The target was an XRE family transcriptional regulator from Streptococcus, possibly a single domain of the full protein. The site combined a largely hydrophobic set of helix residues (Leu22, Trp32, Val54, Ile57, Leu58 and Leu61) with polar Gln17 and Glu21, a short strand at Leu12 and Ile13, and loops around Arg8, Gly23 and Val63.

Target sequence: ARAQAPPRLLGLITAQQVKDELGIKDKTLKRWEDNGLRRYQPPLEDTRKIFYRVSDILKFLGVENGKV

Starting design, a 77-residue minibinder: GPAGEFTEAGYRRFMRKPNPSDEEMASMFAALLAVVNDPSASPEERDRAARRLLAVIVKAKRVNGRLPEFFREYMNQ

Computed backbone of the complex, before any changes:
């Protein structure tokens, strides 16, 4: 069956978690930001950490033939 | 059930493979997505699964040189 859910808010990920979980380096993440990946500032959170919404990363990576 | 339940060992094994098949990548993606959408899973478990979905997509793009079909199907819904 085609029970897959539509895209939705999937939570937050820190810059450190992006690098650790996705196996990318600082330079790659910086390039993603330069090419449109927006940071997210959660309400009531310590501002020292850099966050992204998982859904924003998915949208960024979903760009046609997206450059990694 | 028969639908490839997510396991930590299975995920680690998958991520160590240098060239998993398209079927293996789609299966791992589906297993993680099921955890994300599971109302009985804790918020922490769902968040971890979502992060691992990203890892699977990045790995698949690295292996195939392009975004996999199962990801595009997911994003077009």
């Amino acid at each position: 069956a085609r029970a897959q859910a539509p895209p939705r808010l999937l939570g937050l990920i820190t810059a450190q978690q992006v690098k650790d979980e996705l196996g990318i380096k600082d330079k790659t993440l910086k390039r993603w930001e330069d090419n449109g990946l927006r940071r997210y500032q959660p309400p009531l959170e310590d501002t020292r950490k850099i966050f992204y919404r998982v859904s924003d990363i998915l949208k960024f990576l979903g760009v046609e033939n997206g450059k990694v | 059930g028969p639908a490839g339940e997510f396991t930590e060992a299975g995920y680690r094994r998958f991520m160590r493979k240098p060239n998993p098949s398209d079927e293996e990548m789609a299966s791992m993606f589906a297993a993680l997505l099921a955890v994300v959408n599971d109302p009985s899973a804790s918020p922490e478990e769902r968040d971890r699964a979502a992060r691992r979905l990203l890892a699977v997509i990045v790995k698949a793009k690295r292996v195939n040189g392009r975004l996999p079909e199962f990801f595009r199907e997911y994003m077009n819904q």

All structures and binding effects described here were predicted by computation, and none was measured. Each round altered the best design so far, called the working design, and was compared with it. The starting design could not be placed on the target with confidence.

## Round 1: Leu54Tyr

Leu54Tyr, in the binder's third helix, was disfavored by the calculation. It exchanged an aliphatic side chain for a larger aromatic one with a hydroxyl group. Neither version had a reliable pose, so contacts could not explain the result. Leu54 was retained.

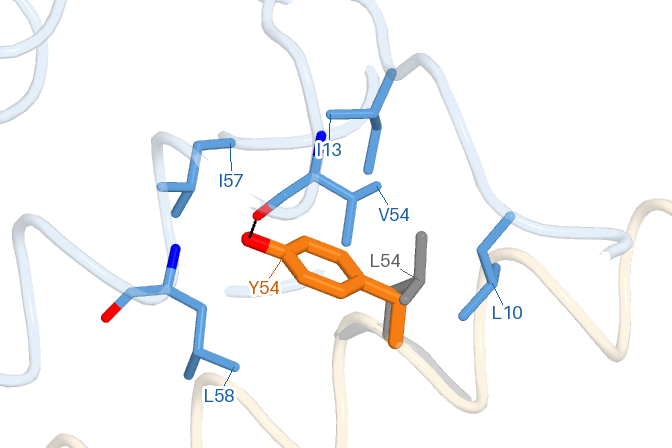
Leu54Tyr near target Leu10, Ile13, Val54, Ile57 and Leu58, with the old binder laid onto the new pose, the old side chain gray, the new one orange and target residues blue. In every panel, a dashed line is a polar contact in that particular model; some don't hold up in repeat predictions, and the text doesn't count them.

## Round 2: Leu54Ser/Gln77Ile

The calculation disfavored Leu54Ser/Gln77Ile. The pair made binder position 54 small and polar and the C-terminal residue hydrophobic. The placement remained uncertain, and the effects of the two substitutions could not be separated. Both were dropped.

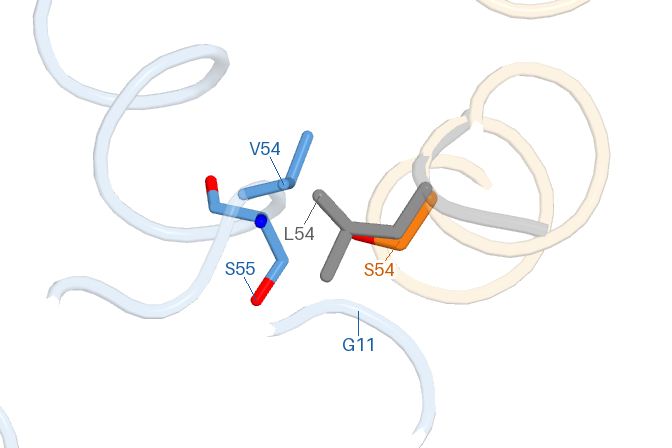
Leu54Ser near target Gly11, Val54 and Ser55, with the old binder laid onto the new pose.

## Round 3: Asp47Asn

Asp47Asn, early in the third helix, was favored by the calculation. The binder now had a defined pose, with Asn47 resting against target Gly11 and hydrogen bonding to the backbone of target Leu12. Asparagine is about the size of aspartate but is neutral and can donate hydrogen bonds, which plausibly suited an exposed stretch of backbone. This variant became the working design.

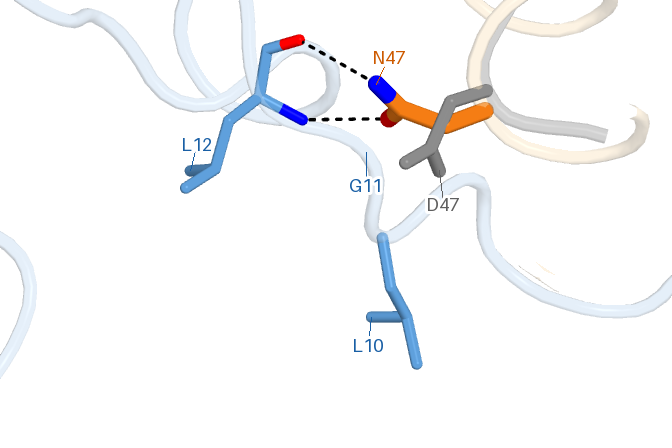
Asp47Asn beside target Leu10, Gly11 and Leu12.

## Round 4: Arg51Lys/Arg62Ala

Arg51Lys/Arg62Ala, both in the third helix, was strongly disfavored. Binder Arg51 had lain against target Ile13 and Gln17 and formed a salt bridge with Glu21, while binder Arg62 had hydrogen bonded to the target backbone at Leu22 and Gly23. The variant had no dependable pose. Lysine kept the charge without arginine's broad guanidinium group, and alanine offered no side-chain donor, so either could have contributed. Both arginines stayed.

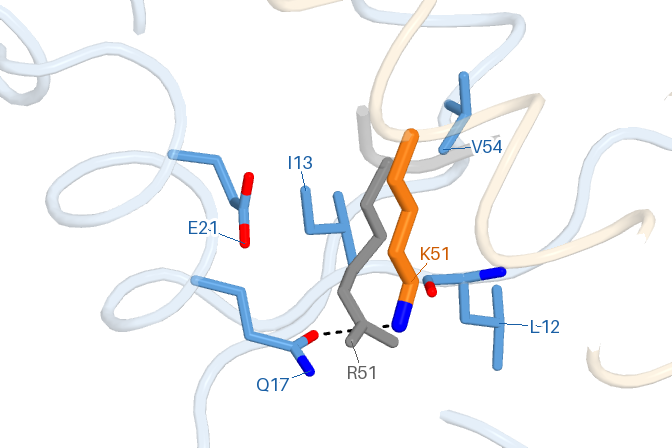
Arg51Lys with target Leu12, Ile13, Gln17, Glu21 and Val54.

## Round 5: Arg62Phe

On its own, Arg62Phe was disfavored by the calculation, and the pose became uncertain. A phenyl ring supplies bulk but cannot replace the hydrogen bonds that binder Arg62 had donated to the backbone of target Leu22 and Gly23. The substitution was not kept.

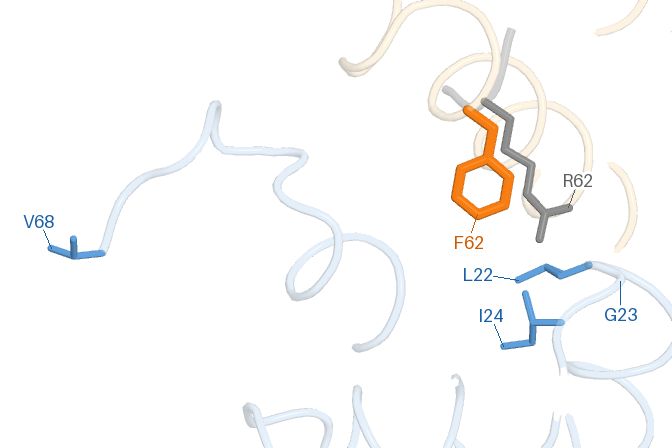
Arg62Phe near target Leu22, Gly23, Ile24 and Val68.

## Round 6: Arg62Met

The calculation disfavored Arg62Met as well, again leaving the binder without a secure placement. Methionine approximates the long, flexible stem of arginine but lacks its charged tip. Reach alone therefore appeared insufficient beside the target backbone, and Arg62 remained.

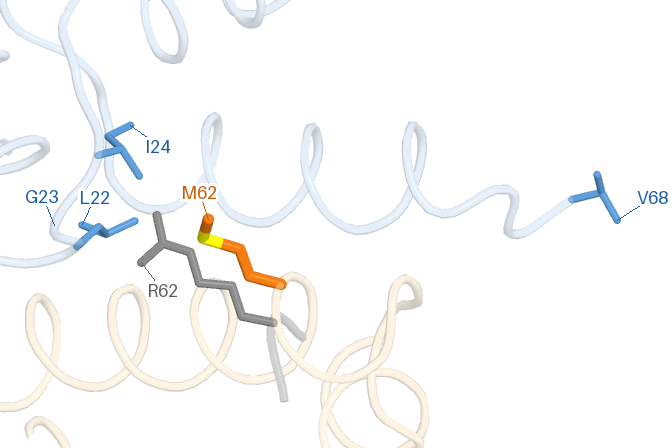
Arg62Met near target Leu22, Gly23, Ile24 and Val68.

## Round 7: Arg62Gly

Arg62Gly was disfavored and gave no reliable pose. Glycine removed the side chain and may also have loosened the helix. Since aromatic, flexible and absent side chains all fared worse, the loss of arginine's polar tip was the simplest shared explanation. The working design was unchanged.

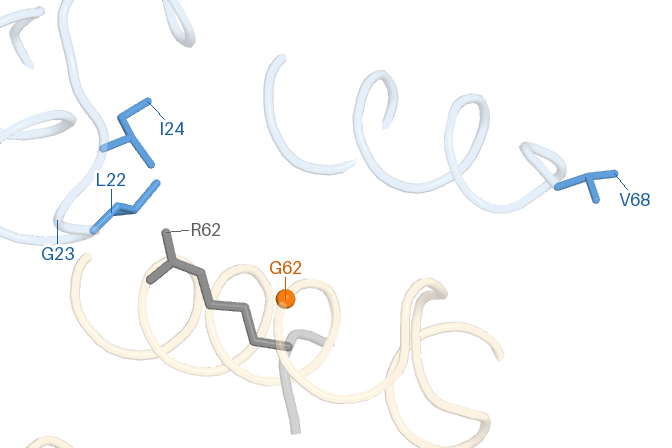
Arg62Gly near target Leu22, Gly23, Ile24 and Val68.

## Round 8: Arg51Glu/Tyr74Met

The calculation heavily disfavored Arg51Glu/Tyr74Met, and the defined pose was lost. Binder Tyr74, in the fourth helix, had only grazed target Pro7 and Leu9, whereas Arg51 had paired with target Glu21. Repulsion between two glutamates was a plausible cause, although the pair did not isolate it. Neither substitution was carried forward.

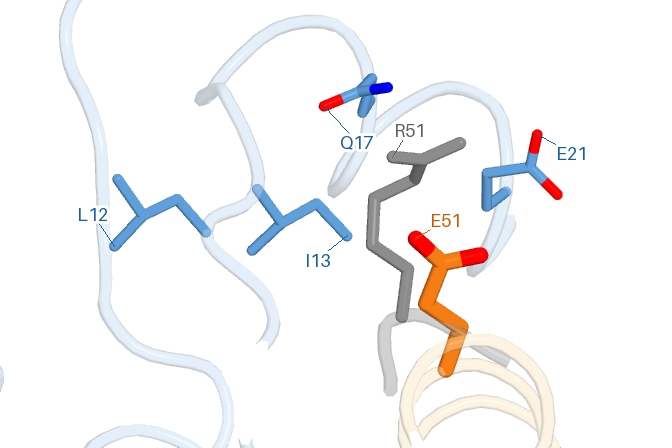
Arg51Glu with target Leu12, Ile13, Gln17 and Glu21.

## Round 9: Arg62Tyr/Leu67Phe

Arg62Tyr/Leu67Phe was disfavored by a wide margin and could not be placed confidently. Tyrosine removed the arginine that had bonded to the target backbone, and phenylalanine enlarged a binder loop residue that had sat against target Gly62. The penalty exceeded those of the single substitutions at position 62, but it could have come from either ring or both. The pair was discarded.

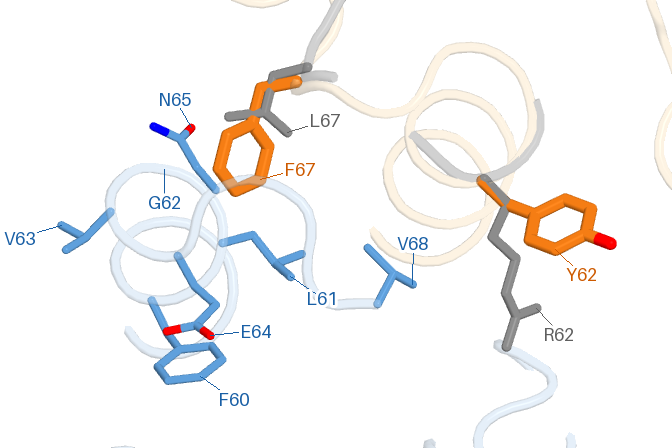
Leu67Phe and Arg62Tyr near target Phe60, Leu61, Gly62, Val63, Glu64 and Asn65, with the variant laid onto the earlier design's pose.

## Round 10: Lys61Arg/Tyr74Val

Lys61Arg/Tyr74Val was strongly favored by the calculation. In the third helix, binder Lys61 had hydrogen bonded to the backbone of target Glu64 and touched Val68, whereas Arg61 only brushed target Leu61. Binder Val74 made no persistent contact in place of tyrosine's marginal ones.

These local changes did not explain the gain, but the whole pose shifted. Binder Ile57 and Leu67 came to rest on target Val63, and Arg51 added packing against target Glu21. Binder Asn47 lost its bond to target Leu12, while Ala55 and Phe71 left target Leu22 and Leu58, respectively. The new seating may have accounted for the result, with neither substitution creditable alone. Both entered the working design.

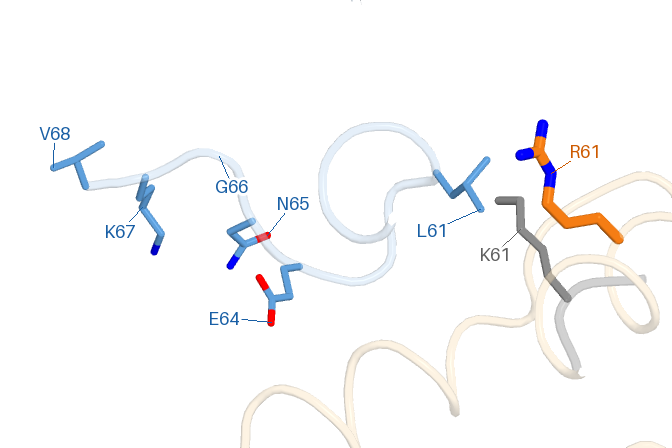
Lys61Arg with target Leu61, Glu64, Asn65, Gly66, Lys67 and Val68.

## Round 11: Asn76Trp

The calculation strongly disfavored Asn76Trp, at the end of the fourth helix. Asparagine had lightly touched target Val63, Glu64 and Asn65, while tryptophan lay against target Lys67. Binder Arg61 gained packing on target Leu61, but Arg72 lost its backbone bond to target Gly62 and its contact with Val63. The backbone of binder Met75 also lost a hydrogen bond to target Arg8. The bulky ring appeared to have disturbed its helix's grip, and Asn76 was retained.

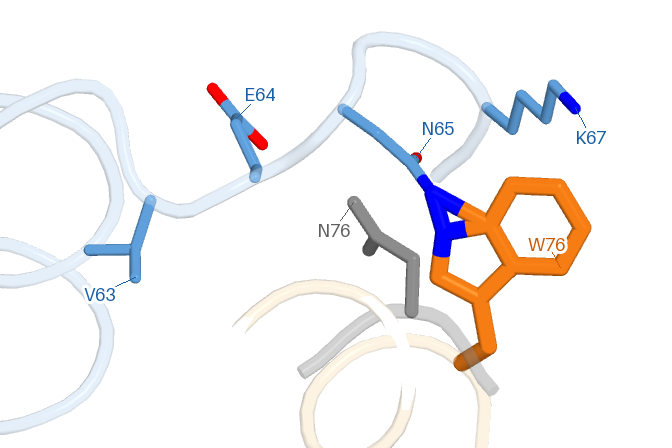
Asn76Trp near target Val63, Glu64, Asn65 and Lys67.

## Round 12: Ile57Val

Ile57Val, in the third helix, was favored. Isoleucine had contacted target Val63, and the smaller valine reached both Val63 and Leu61. Binder Arg61 also settled against target Leu61, and Asn47 formed hydrogen bonds to the backbone of target Leu10 and Leu12. Removing one carbon while keeping a branched hydrophobic side chain may have let the helix sit more closely along its length. Val57 joined the working design.

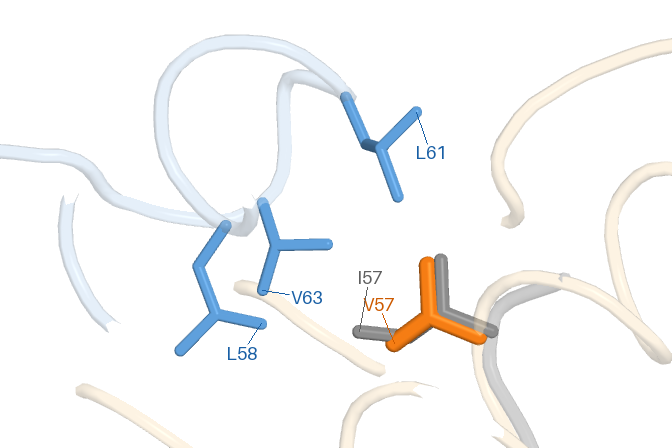
Ile57Val against target Leu58, Leu61 and Val63.

## Round 13: Ala31Ser

The calculation was essentially indifferent to Ala31Ser, in the binder's second helix. Neither residue contacted the target consistently, so the added hydroxyl had no evident partner there. Ala31 stayed.

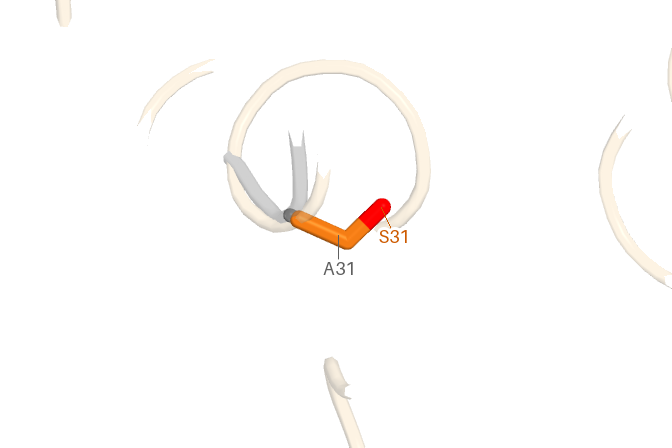
Ala31Ser, with no target residue close enough to be drawn.

## Round 14: Asn37Arg

Asn37Arg, also in the second helix, was neither favored nor disfavored. Asparagine had hydrogen bonded to target Arg8, whereas arginine packed against it, bringing like charges together. Binder Phe71 gained contact with target Val63, while Leu33 lost target Arg8 and Asn47 lost its bond to target Leu10. These changes may have offset one another, or the loop around Arg8 may have been accommodating. Asn37 was kept.

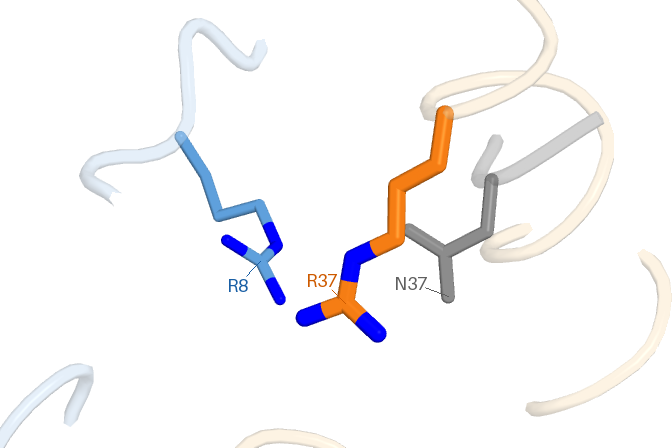
Asn37Arg beside target Arg8.

## Round 15: Arg51Ser

Arg51Ser was sharply disfavored by the calculation. Serine still touched target Glu21 but gave up the salt bridge and the packing against target Ile13 and Gln17. Binder Leu33 and Asn37 also lost target Arg8, and Asn47 lost its bond to target Leu10. This single substitution isolated the importance of Arg51, whose length and charge probably both mattered, in keeping with the pairs in rounds 4 and 8. The arginine was retained.

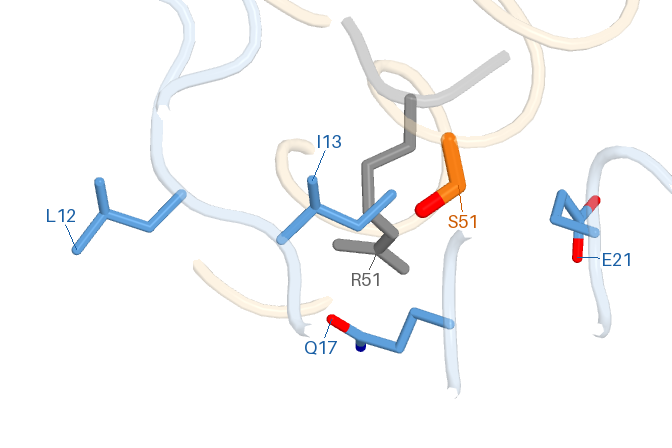
Arg51Ser with target Leu12, Ile13, Gln17 and Glu21.

## Round 16: Phe29Leu/Asn37Glu

The calculation strongly disfavored Phe29Leu/Asn37Glu, both in the second helix. Binder Glu37 packed against target Arg8 and replaced the hydrogen bond with a salt bridge, while Leu29 lost phenylalanine's faint contact with target Val63. Binder Leu53 and Val57 gained contact with target Leu58. Binder Leu33 lost target Arg8 and Asn47 lost target Leu10, but both losses had also occurred without penalty in round 14.

The contacts thus did not account for the outcome. Phe29 may have supported the binder's own fold, although its role was not isolated. Neither substitution was adopted.

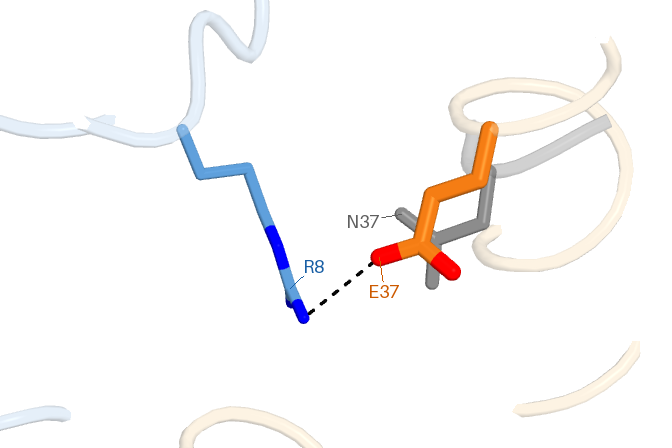
Asn37Glu beside target Arg8.

## The final design

The best design overall was that of round 12, carrying Asp47Asn/Ile57Val/Lys61Arg/Tyr74Val. The calculation strongly favored it over the starting design and predicted its interface with confidence.

Final sequence: GPAGEFTEAGYRRFMRKPNPSDEEMASMFAALLAVVNDPSASPEERNRAARRLLAVVVKARRVNGRLPEFFREVMNQ

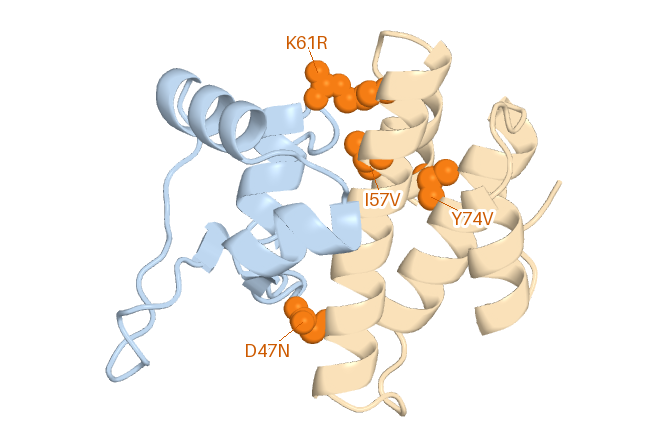
The whole final complex, with the target pale blue, the binder pale orange and the side chains that differ from the start shown as orange spheres.

The predictions favored a third helix with a hydrophobic center and polar anchors on either side. Binder Leu54 lay among target Ile13, Leu22, Val54, Ile57 and Leu58. Around it, binder Ala50 met target Leu10 and Val54, Val58 met target Leu22 and Ile24, and Val57 met target Leu61 and Val63, where valine was preferred to isoleucine. The anchors were a neutral amide at binder position 47 for the backbone of target Leu10 and Leu12, arginine at 51 for target Glu21, and arginine at 62 for the backbone of target Gly23. Binder Arg61, resting on target Leu61, was favored together with Val74, their separate contributions unknown.

Further contacts held the edges. Binder Leu67, Arg72 and Met75 gathered around target Val63, with Arg72 bonding to the backbone of target Gly62 and Asn76 bonding to target Asn65. Binder Leu33 and Asn37 met target Arg8, although position 37 tolerated arginine, and a salt bridge there did not ensure a better design.

The predictions argued against replacing Arg51 or Arg62, restoring the negative charge at 47, or placing a large ring at 76. Tyrosine at 54 was also disfavored, though only in a design without a reliable pose. Overall, they favored compact aliphatic side chains on the target's hydrophobic face, flanked by hydrogen-bond donors for its exposed backbone and a long, positively charged partner for its Glu21.